The starting design was a 124-residue nanobody set against a mostly helical patch of its target, a stress responsive A/B barrel domain protein from Eubacteriales.

Target: MYPLFGIINIEITLRGDVKVIKHIILWNFQEGKGSEEDKLKIKNELEGLKDKIPGIIKIEVVTTPIAGSNADIMLNSTFESIEDLNNYQVHEEHIKVAEFVRSITCNRMCMDFFSVDD

Starting binder: QVQLVESGGGLVQPGGSLRLSCAASGFEWRLSFMNWVRQPPGKGLEWVSGISPLLYYTTYADSVEGRFTIIRDNDKKMVYLQMTSLKTEDTAVYYCARELDIGIRNDLRNLEVEGQGTQVTVSS

Predicted structure:
């Protein structure tokens, strides 16, 4: 079995369903960041990657958590395969957006997992 | 093959200045987050500074902020560390490194350290 970041050839026993990769990220804003302009820019730039990078089934950014949440932003994305997720991670268009996101966020948590989500 | 060649170290008095250089090749330089790390005598690696590939956002360890400046030149595939107001505790072998997973920052296990490093010695 390879490391989590690398490509894993995981035997998944799904009852004939197509498997996809979920890529979920949570962040907080850095102190003094997170204006309405920041939120709009993160949302537009991340969601816009669907039109620029192949293999994205779904990509949604939530910037409006309800009371009781301890995260400020969530990326909820779905990829056709691990290979597509890996290519996304190194894609120039993603790197451009990631530089900006990293400049205003902190406390990143990421969960990547297989799903039968349609 | 990834190659990182550090240079510019030397012996300097406290309060002095040095500029370290890192020549890089063998990877997608233009899209790589680049960092400096250091290894003080008898200690493990510690992160010093980082710079983003396209917009040149910079980050610094608290111990060096205000004294060190990371600089990158994408045309020459070089990264530099301009060090000023050097202290004896800055004595270390300095390495440049690229980030392996851009989602993880300031984690030494996510940094690819390939070079021989360059020795900086600050002595009174």
């Amino acid at each position: 079995m390879y490391p989590l970041f690398g490509i894993i050839n995981i035997e998944i026993t799904l009852r004939g369903d197509v498997k996809v990769i979920k890529h979920i990220i949570l962040w907080n804003f850095q102190e003094g960041k997170g204006s309405e302009e920041d939120k709009l820019k993160i949302k537009n730039e991340l969601e816009g990657l669907k039109d620029k990078i192949p293999g994205i089934i779904k990509i949604e950014v939530v910037t409006t958590p309800i009371a009781g949440s301890n995260a400020d932003i969530m990326l909820n994305s779905t990829f056709e395969s691990i290979e597509d997720l890996n290519n996304y991670q190194v894609h120039e268009e993603h790197i451009k957006v990631a530089e900006f996101v990293r400049s205003i966020t902190c406390n990143r948590m990421c969960m990547d997992f297989f799903s039968v989500d349609d | 093959q990834v190659q990182l060649v550090e240079s510019g170290g030397g012996l300097v008095q406290p309060g002095g200045s040095l500029r370290l250089s890192c020549a890089a090749s063998g990877f997608e330089w233009r899209l790589s987050f680049m960092n400096w790390v250091r290894q003080p005598p008898g200690k493990g690696l510690e992160w010093v500074s980082g710079i983003s590939p396209l917009l040149y956002y910079t980050t610094y360890a608290d111990s060096v902020e205000g004294r060190f400046t990371i600089i990158r030149d994408n045309d020459k595939k070089m990264v530099y560390l301009q060090m000023t107001s050097l202290k004896t505790e800055d004595t270390a072998v300095y390495y440049c490194a690229r980030e392996l997973d851009i989602g993880i920052r300031n984690d030494l296990r996510n940094l690819e350290v390939e070079g021989q490093g360059t020795q900086v010695t600050v002595s009174s």

All structures and binding effects described here were computed, and none was measured in an experiment. Numbering runs sequentially along each chain and follows no antibody scheme.

Salt bridges joined binder Arg30 to target Glu92 and binder Glu99 to target Arg102. The target had a Glu99 of its own, surrounded by the binder's Phe33, Ser52, Pro53, Leu54, Leu55 and Tyr57. Nearby, binder Ile102 rested against target His94 and Ile95.

## Variant 1: L54F

Binder Leu54 lay against target Lys96 and Glu99, with a backbone hydrogen bond to the latter. Adding L54F was predicted to make binding far weaker, so the starting design remained the parent, the best design so far. No reliable pose emerged, possibly because the loop in this form could not accommodate a ring.

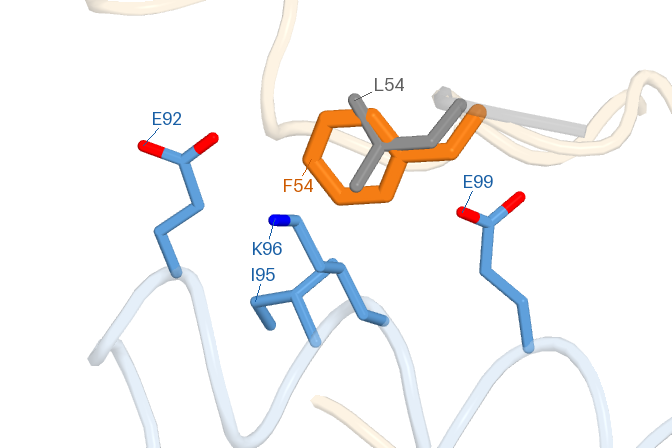
L54F laid onto the parent's pose, with the old side chain gray, the new one orange, and target Glu92, Ile95, Lys96 and Glu99 blue. Each close-up shows one of several predicted models, with close polar atoms joined by dashes; the discussion ignores those that don't recur across predictions.

## Variant 2: Y56G

Binder Tyr56 only grazed target Glu99. In the modeled complex, Y56G enhanced affinity, and this variant became the parent. Glycine made just as little contact, but binder Leu54 now reached target Ile95. Losing the bulky ring, or gaining backbone freedom, may have let the loop settle against the helix.

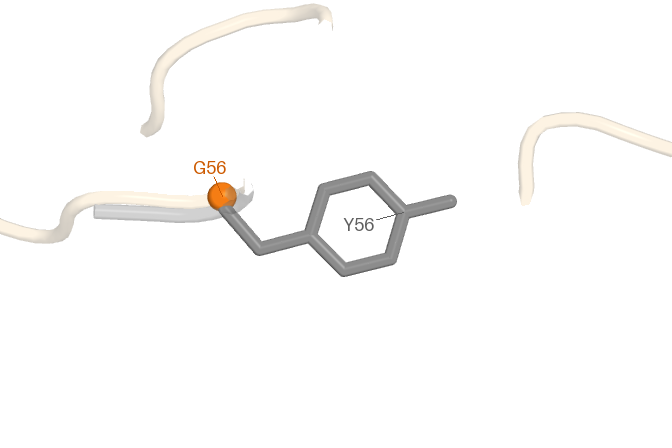
Y56G, with no target residue close enough to be drawn.

## Variant 3: L31F and L55I

Binder Leu31 leaned on target Glu92, while Leu55 met target Glu99 through packing and a backbone hydrogen bond. The variant's predicted binding fell far short of the parent's, and it was dropped. It could not be placed with confidence, so added bulk at 31 and branching near the backbone at 55 both remained possible causes.

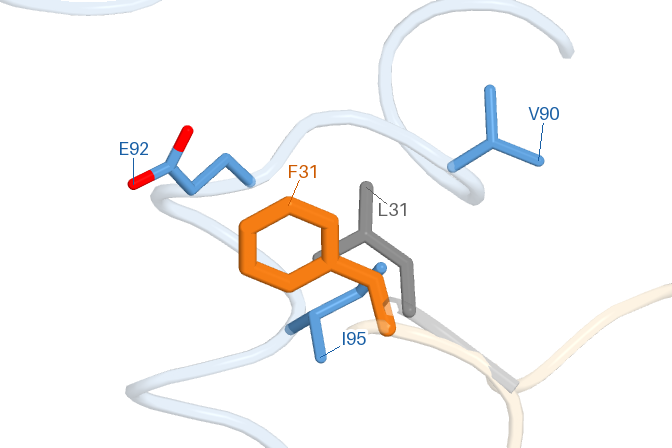
L31F with target Val90, Glu92 and Ile95.

## Variant 4: F33Y

Binder Phe33 sat against target Glu99 and Arg102. When F33Y was modeled, the complex was destabilized, so phenylalanine stayed. Tyrosine kept only the Arg102 contact, while binder Leu31 lost target Glu92 and binder Gly103 lost its backbone hydrogen bond to target Arg108. Making room for the hydroxyl probably shifted the binder.

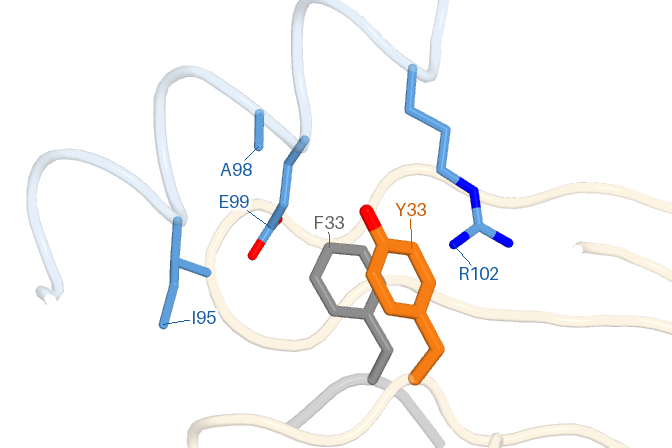
F33Y with target Ile95, Ala98, Glu99 and Arg102.

## Variant 5: L54F

With Gly56 in place, binder Leu54 touched target Ile95, Lys96 and Glu99. Here the L54F variant looked like a better binder than the parent in the prediction, and it was carried forward. Phenylalanine preserved those contacts and the backbone hydrogen bond while extending to target Glu92, its broad face plausibly covering more of the helix's exposed hydrocarbon. Only position 56 differed from variant 1, which suggests that the ring needed the room or flexibility glycine provided.

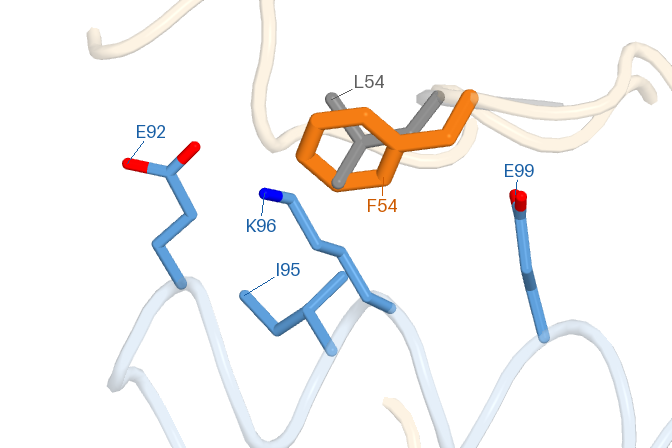
L54F with target Glu92, Ile95, Lys96 and Glu99.

## Variant 6: W29F and R109D

Neither Trp29 nor Arg109 of the binder had a lasting contact with the target. Adding W29F and R109D was predicted to tighten binding, and both were kept. The new residues had no persistent target partners either, so the contacts did not explain the gain.

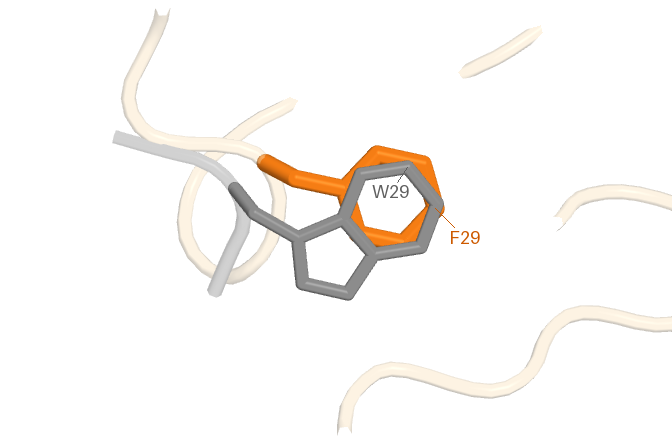
W29F, with no target residue near enough to show.

## Variant 7: I102A

Binder Ile102 covered target His94 and Ile95 and made a backbone hydrogen bond to target Arg102. I102A was computed to reduce affinity and was set aside. Alanine retained the hydrogen bond but lost the packing, and binder Phe54 no longer pressed against target Glu99. A methyl group was probably too small to cover this patch.

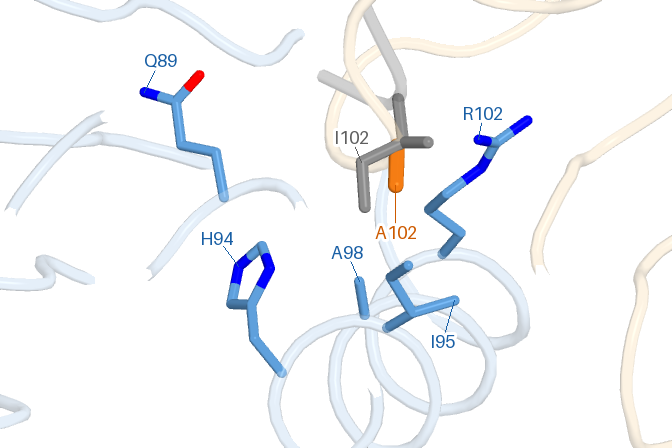
I102A with target Gln89, His94, Ile95, Ala98 and Arg102.

## Variant 8: L55K, G103A and R105S

Binder Leu55 contacted target Glu99, and binder Gly103 made a backbone hydrogen bond to target Arg108. Binder Arg105 hydrogen-bonded to the backbone of target Arg102 and Thr105, but also lay against that like-charged arginine. The variant outperformed the parent in predicted binding and replaced it.

Lys55 preserved the Glu99 contacts, Ala103 only brushed target Arg108, and Ser105 scarcely reached target Arg102. Binder Tyr57 gained contact with target Phe100. Relieving the repulsion between arginines and placing a lysine near a glutamate may have outweighed the lost hydrogen bonds, although no substitution was tested alone.

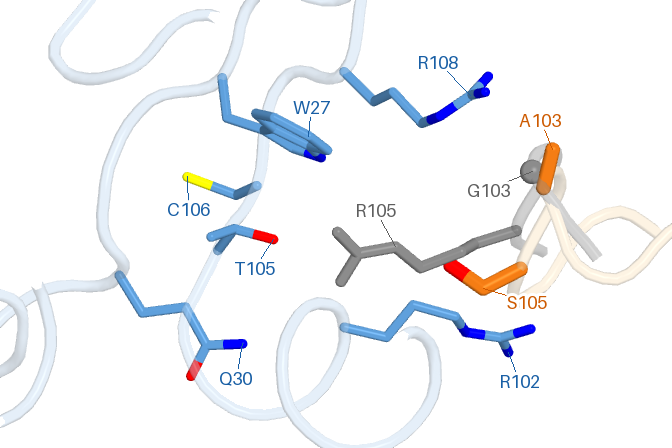
R105S and G103A with target residues including Arg102, Thr105, Cys106 and Arg108.

## Variant 9: L31G

Binder Leu31 still rested on target Glu92. The L31G variant looked like a worse binder in the model, and the parent was retained. Glycine merely skimmed target Ile95, and a contact gained between binder Pro53 and target Glu99 apparently did not make up for the missing side chain.

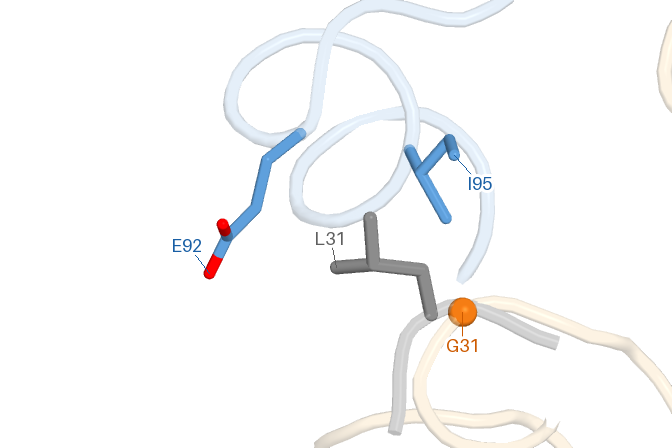
L31G with target Glu92 and Ile95.

## Variant 10: K55L and A103Y

Binder Lys55 lay along target Glu99, while Ala103 hardly met target Arg108. Adding K55L and A103Y was predicted to weaken binding greatly, so neither was kept. Leu55 maintained the Glu99 contacts, and Tyr103 hydrogen-bonded to target Gln89 and His94 while lying against His94 and Arg108. However, binder Ile102 lost target Ile95. That loss, or the removal of lysine's charge, may have cost more than the new contacts returned.

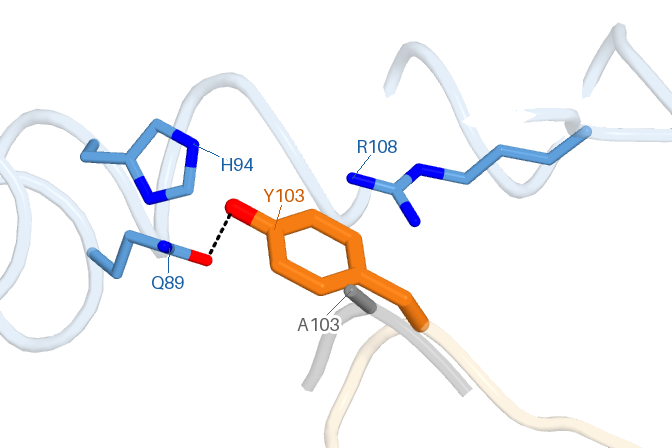
A103Y with target Gln89, His94 and Arg108.

## Variant 11: R30K, L31I and F33L

Binder Arg30 and Leu31 both engaged target Glu92, and Phe33 spanned target Glu99 and Arg102. Together, the substitutions sharply reduced computed affinity and were discarded. Ile31 touched target Glu92 and Ile95, but Lys30 lost the salt bridge and Leu33 only grazed target Arg102. The latter changes seemed the likelier causes, though their effects could not be separated.

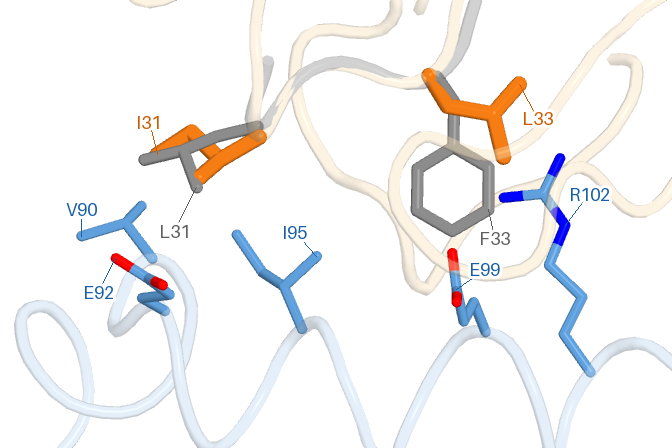
L31I and F33L with target Val90, Glu92, Ile95, Glu99 and Arg102.

## Variant 12: F54R

Binder Phe54 lay across target Glu92, Ile95, Lys96 and Glu99. The F54R variant's predicted binding underperformed the parent's by a wide margin, so the ring stayed. There was no dependable pose to inspect. Despite the nearby glutamates, this spot may favor a nonpolar surface, and target Lys96 could repel an arginine.

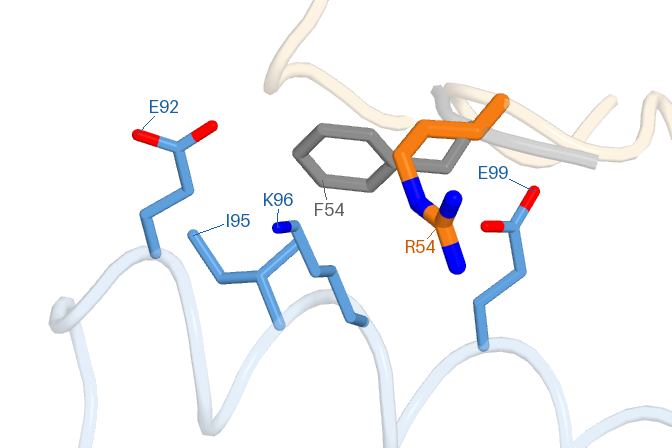
F54R with target Glu92, Ile95, Lys96 and Glu99.

## Variant 13: R30F

Binder Arg30 formed a salt bridge with target Glu92. When R30F was modeled, the complex became less stable, and arginine was retained. Phenylalanine made only glancing contact with the glutamate, so the lost charge pairing was the likely cost.

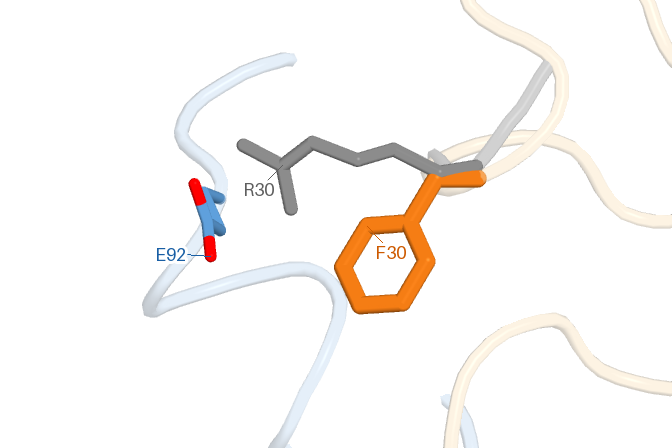
R30F with target Glu92.

## Variant 14: L31F and F54R

Binder Leu31 and Phe54 shared target Glu92, with the ring also covering target Ile95, Lys96 and Glu99. As modeled, this variant looked like a far worse binder than the parent and was dropped. It gave no trustworthy pose, echoing variants 3 and 12, each of which contained one of these substitutions.

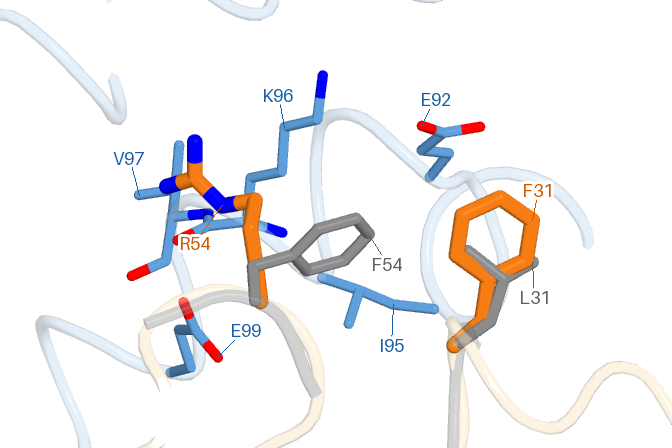
F54R and L31F laid onto the parent's pose, with target Glu92, Ile95, Lys96, Val97 and Glu99.

## Variant 15: F33H

The ring of binder Phe33 bridged target Glu99 and Arg102. Adding F33H was predicted to make binding much weaker, leaving the parent unchanged. Histidine touched Arg102 and even hydrogen-bonded to it, but lost target Glu99, as tyrosine and leucine had. A polar bond was apparently a poor trade for phenylalanine's fit.

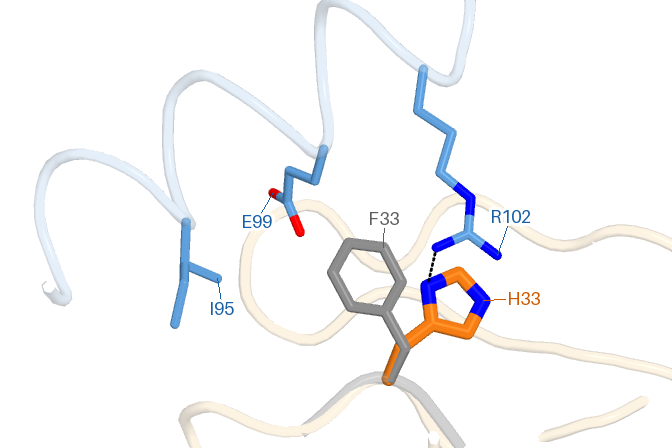
F33H with target Ile95, Glu99 and Arg102.

## Variant 16: E99D

The binder's Glu99 paired with target Arg102. E99D strongly reduced predicted affinity and was not adopted. The variant could not be positioned reliably. Aspartate keeps the charge but is one methylene shorter, so it may have lacked the reach for the salt bridge.

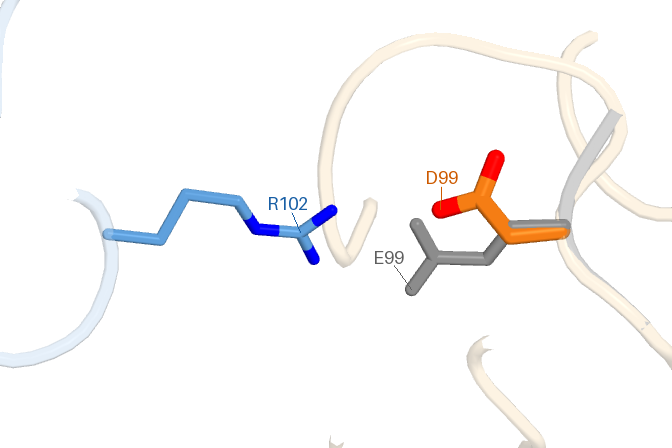
Binder E99D laid onto the parent's pose, with target Arg102.

## Variant 17: R30K, K55L and E112D

On the binder, Arg30 paired with target Glu92, Lys55 contacted target Glu99, and Glu112 had no regular target partner. The variant trailed the parent in computed binding and was set aside. Leu55 kept the Glu99 contacts and Asp112 remained uninvolved, but Lys30 again failed to hold the salt bridge. That was a plausible cause, though the other substitutions could have contributed.

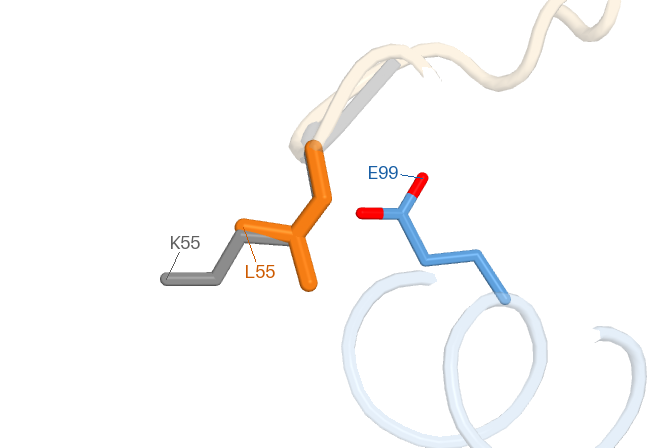
K55L with target Glu99.

## What the predictions favored

Variant 8 was the best overall, with a confidently modeled interface and far better predicted binding than the start. It carried W29F, L54F, L55K, Y56G, G103A, R105S and R109D.

Final binder: QVQLVESGGGLVQPGGSLRLSCAASGFEFRLSFMNWVRQPPGKGLEWVSGISPFKGYTTYADSVEGRFTIIRDNDKKMVYLQMTSLKTEDTAVYYCARELDIAISNDLDNLEVEGQGTQVTVSS

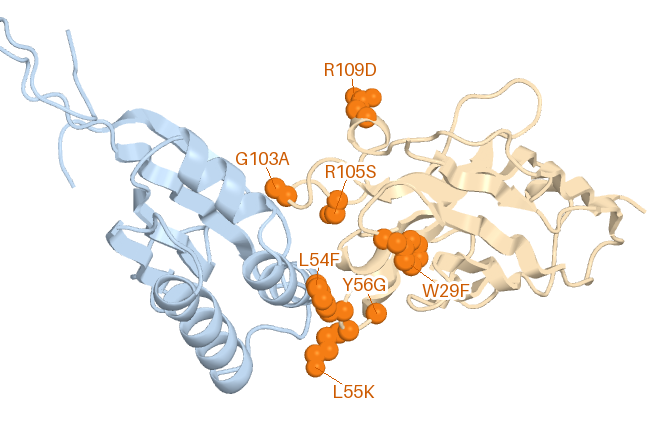
The final complex, with the target pale blue, the binder pale orange, and side chains that differ from the start as orange spheres.

The predictions favored a binder that covered the target helix around Ile95 and Glu99 with nonpolar side chains and held it with charge pairs on either side. Those pairs called for arginine at binder position 30, facing target Glu92, and glutamate at binder position 99, facing target Arg102. The preferred packing came from binder Leu31, Phe33, Ile102 and Phe54, the last helping only once position 56 was glycine. Binder Ser52, Lys55 and Tyr57 completed the surroundings of target Glu99, while small residues at binder positions 103 and 105 were favored only as part of a group.

The changes to avoid in the binder were shortening or neutralizing the salt-bridge partners, stripping the side chains at 31 or 102, making the ring at 33 more polar, and putting arginine at 54. Aromatic residues at 31 and 103 also fared poorly, though only tested alongside other substitutions. Where new hydrogen bonds came with lost packing on the helix, the predictions favored keeping the packing.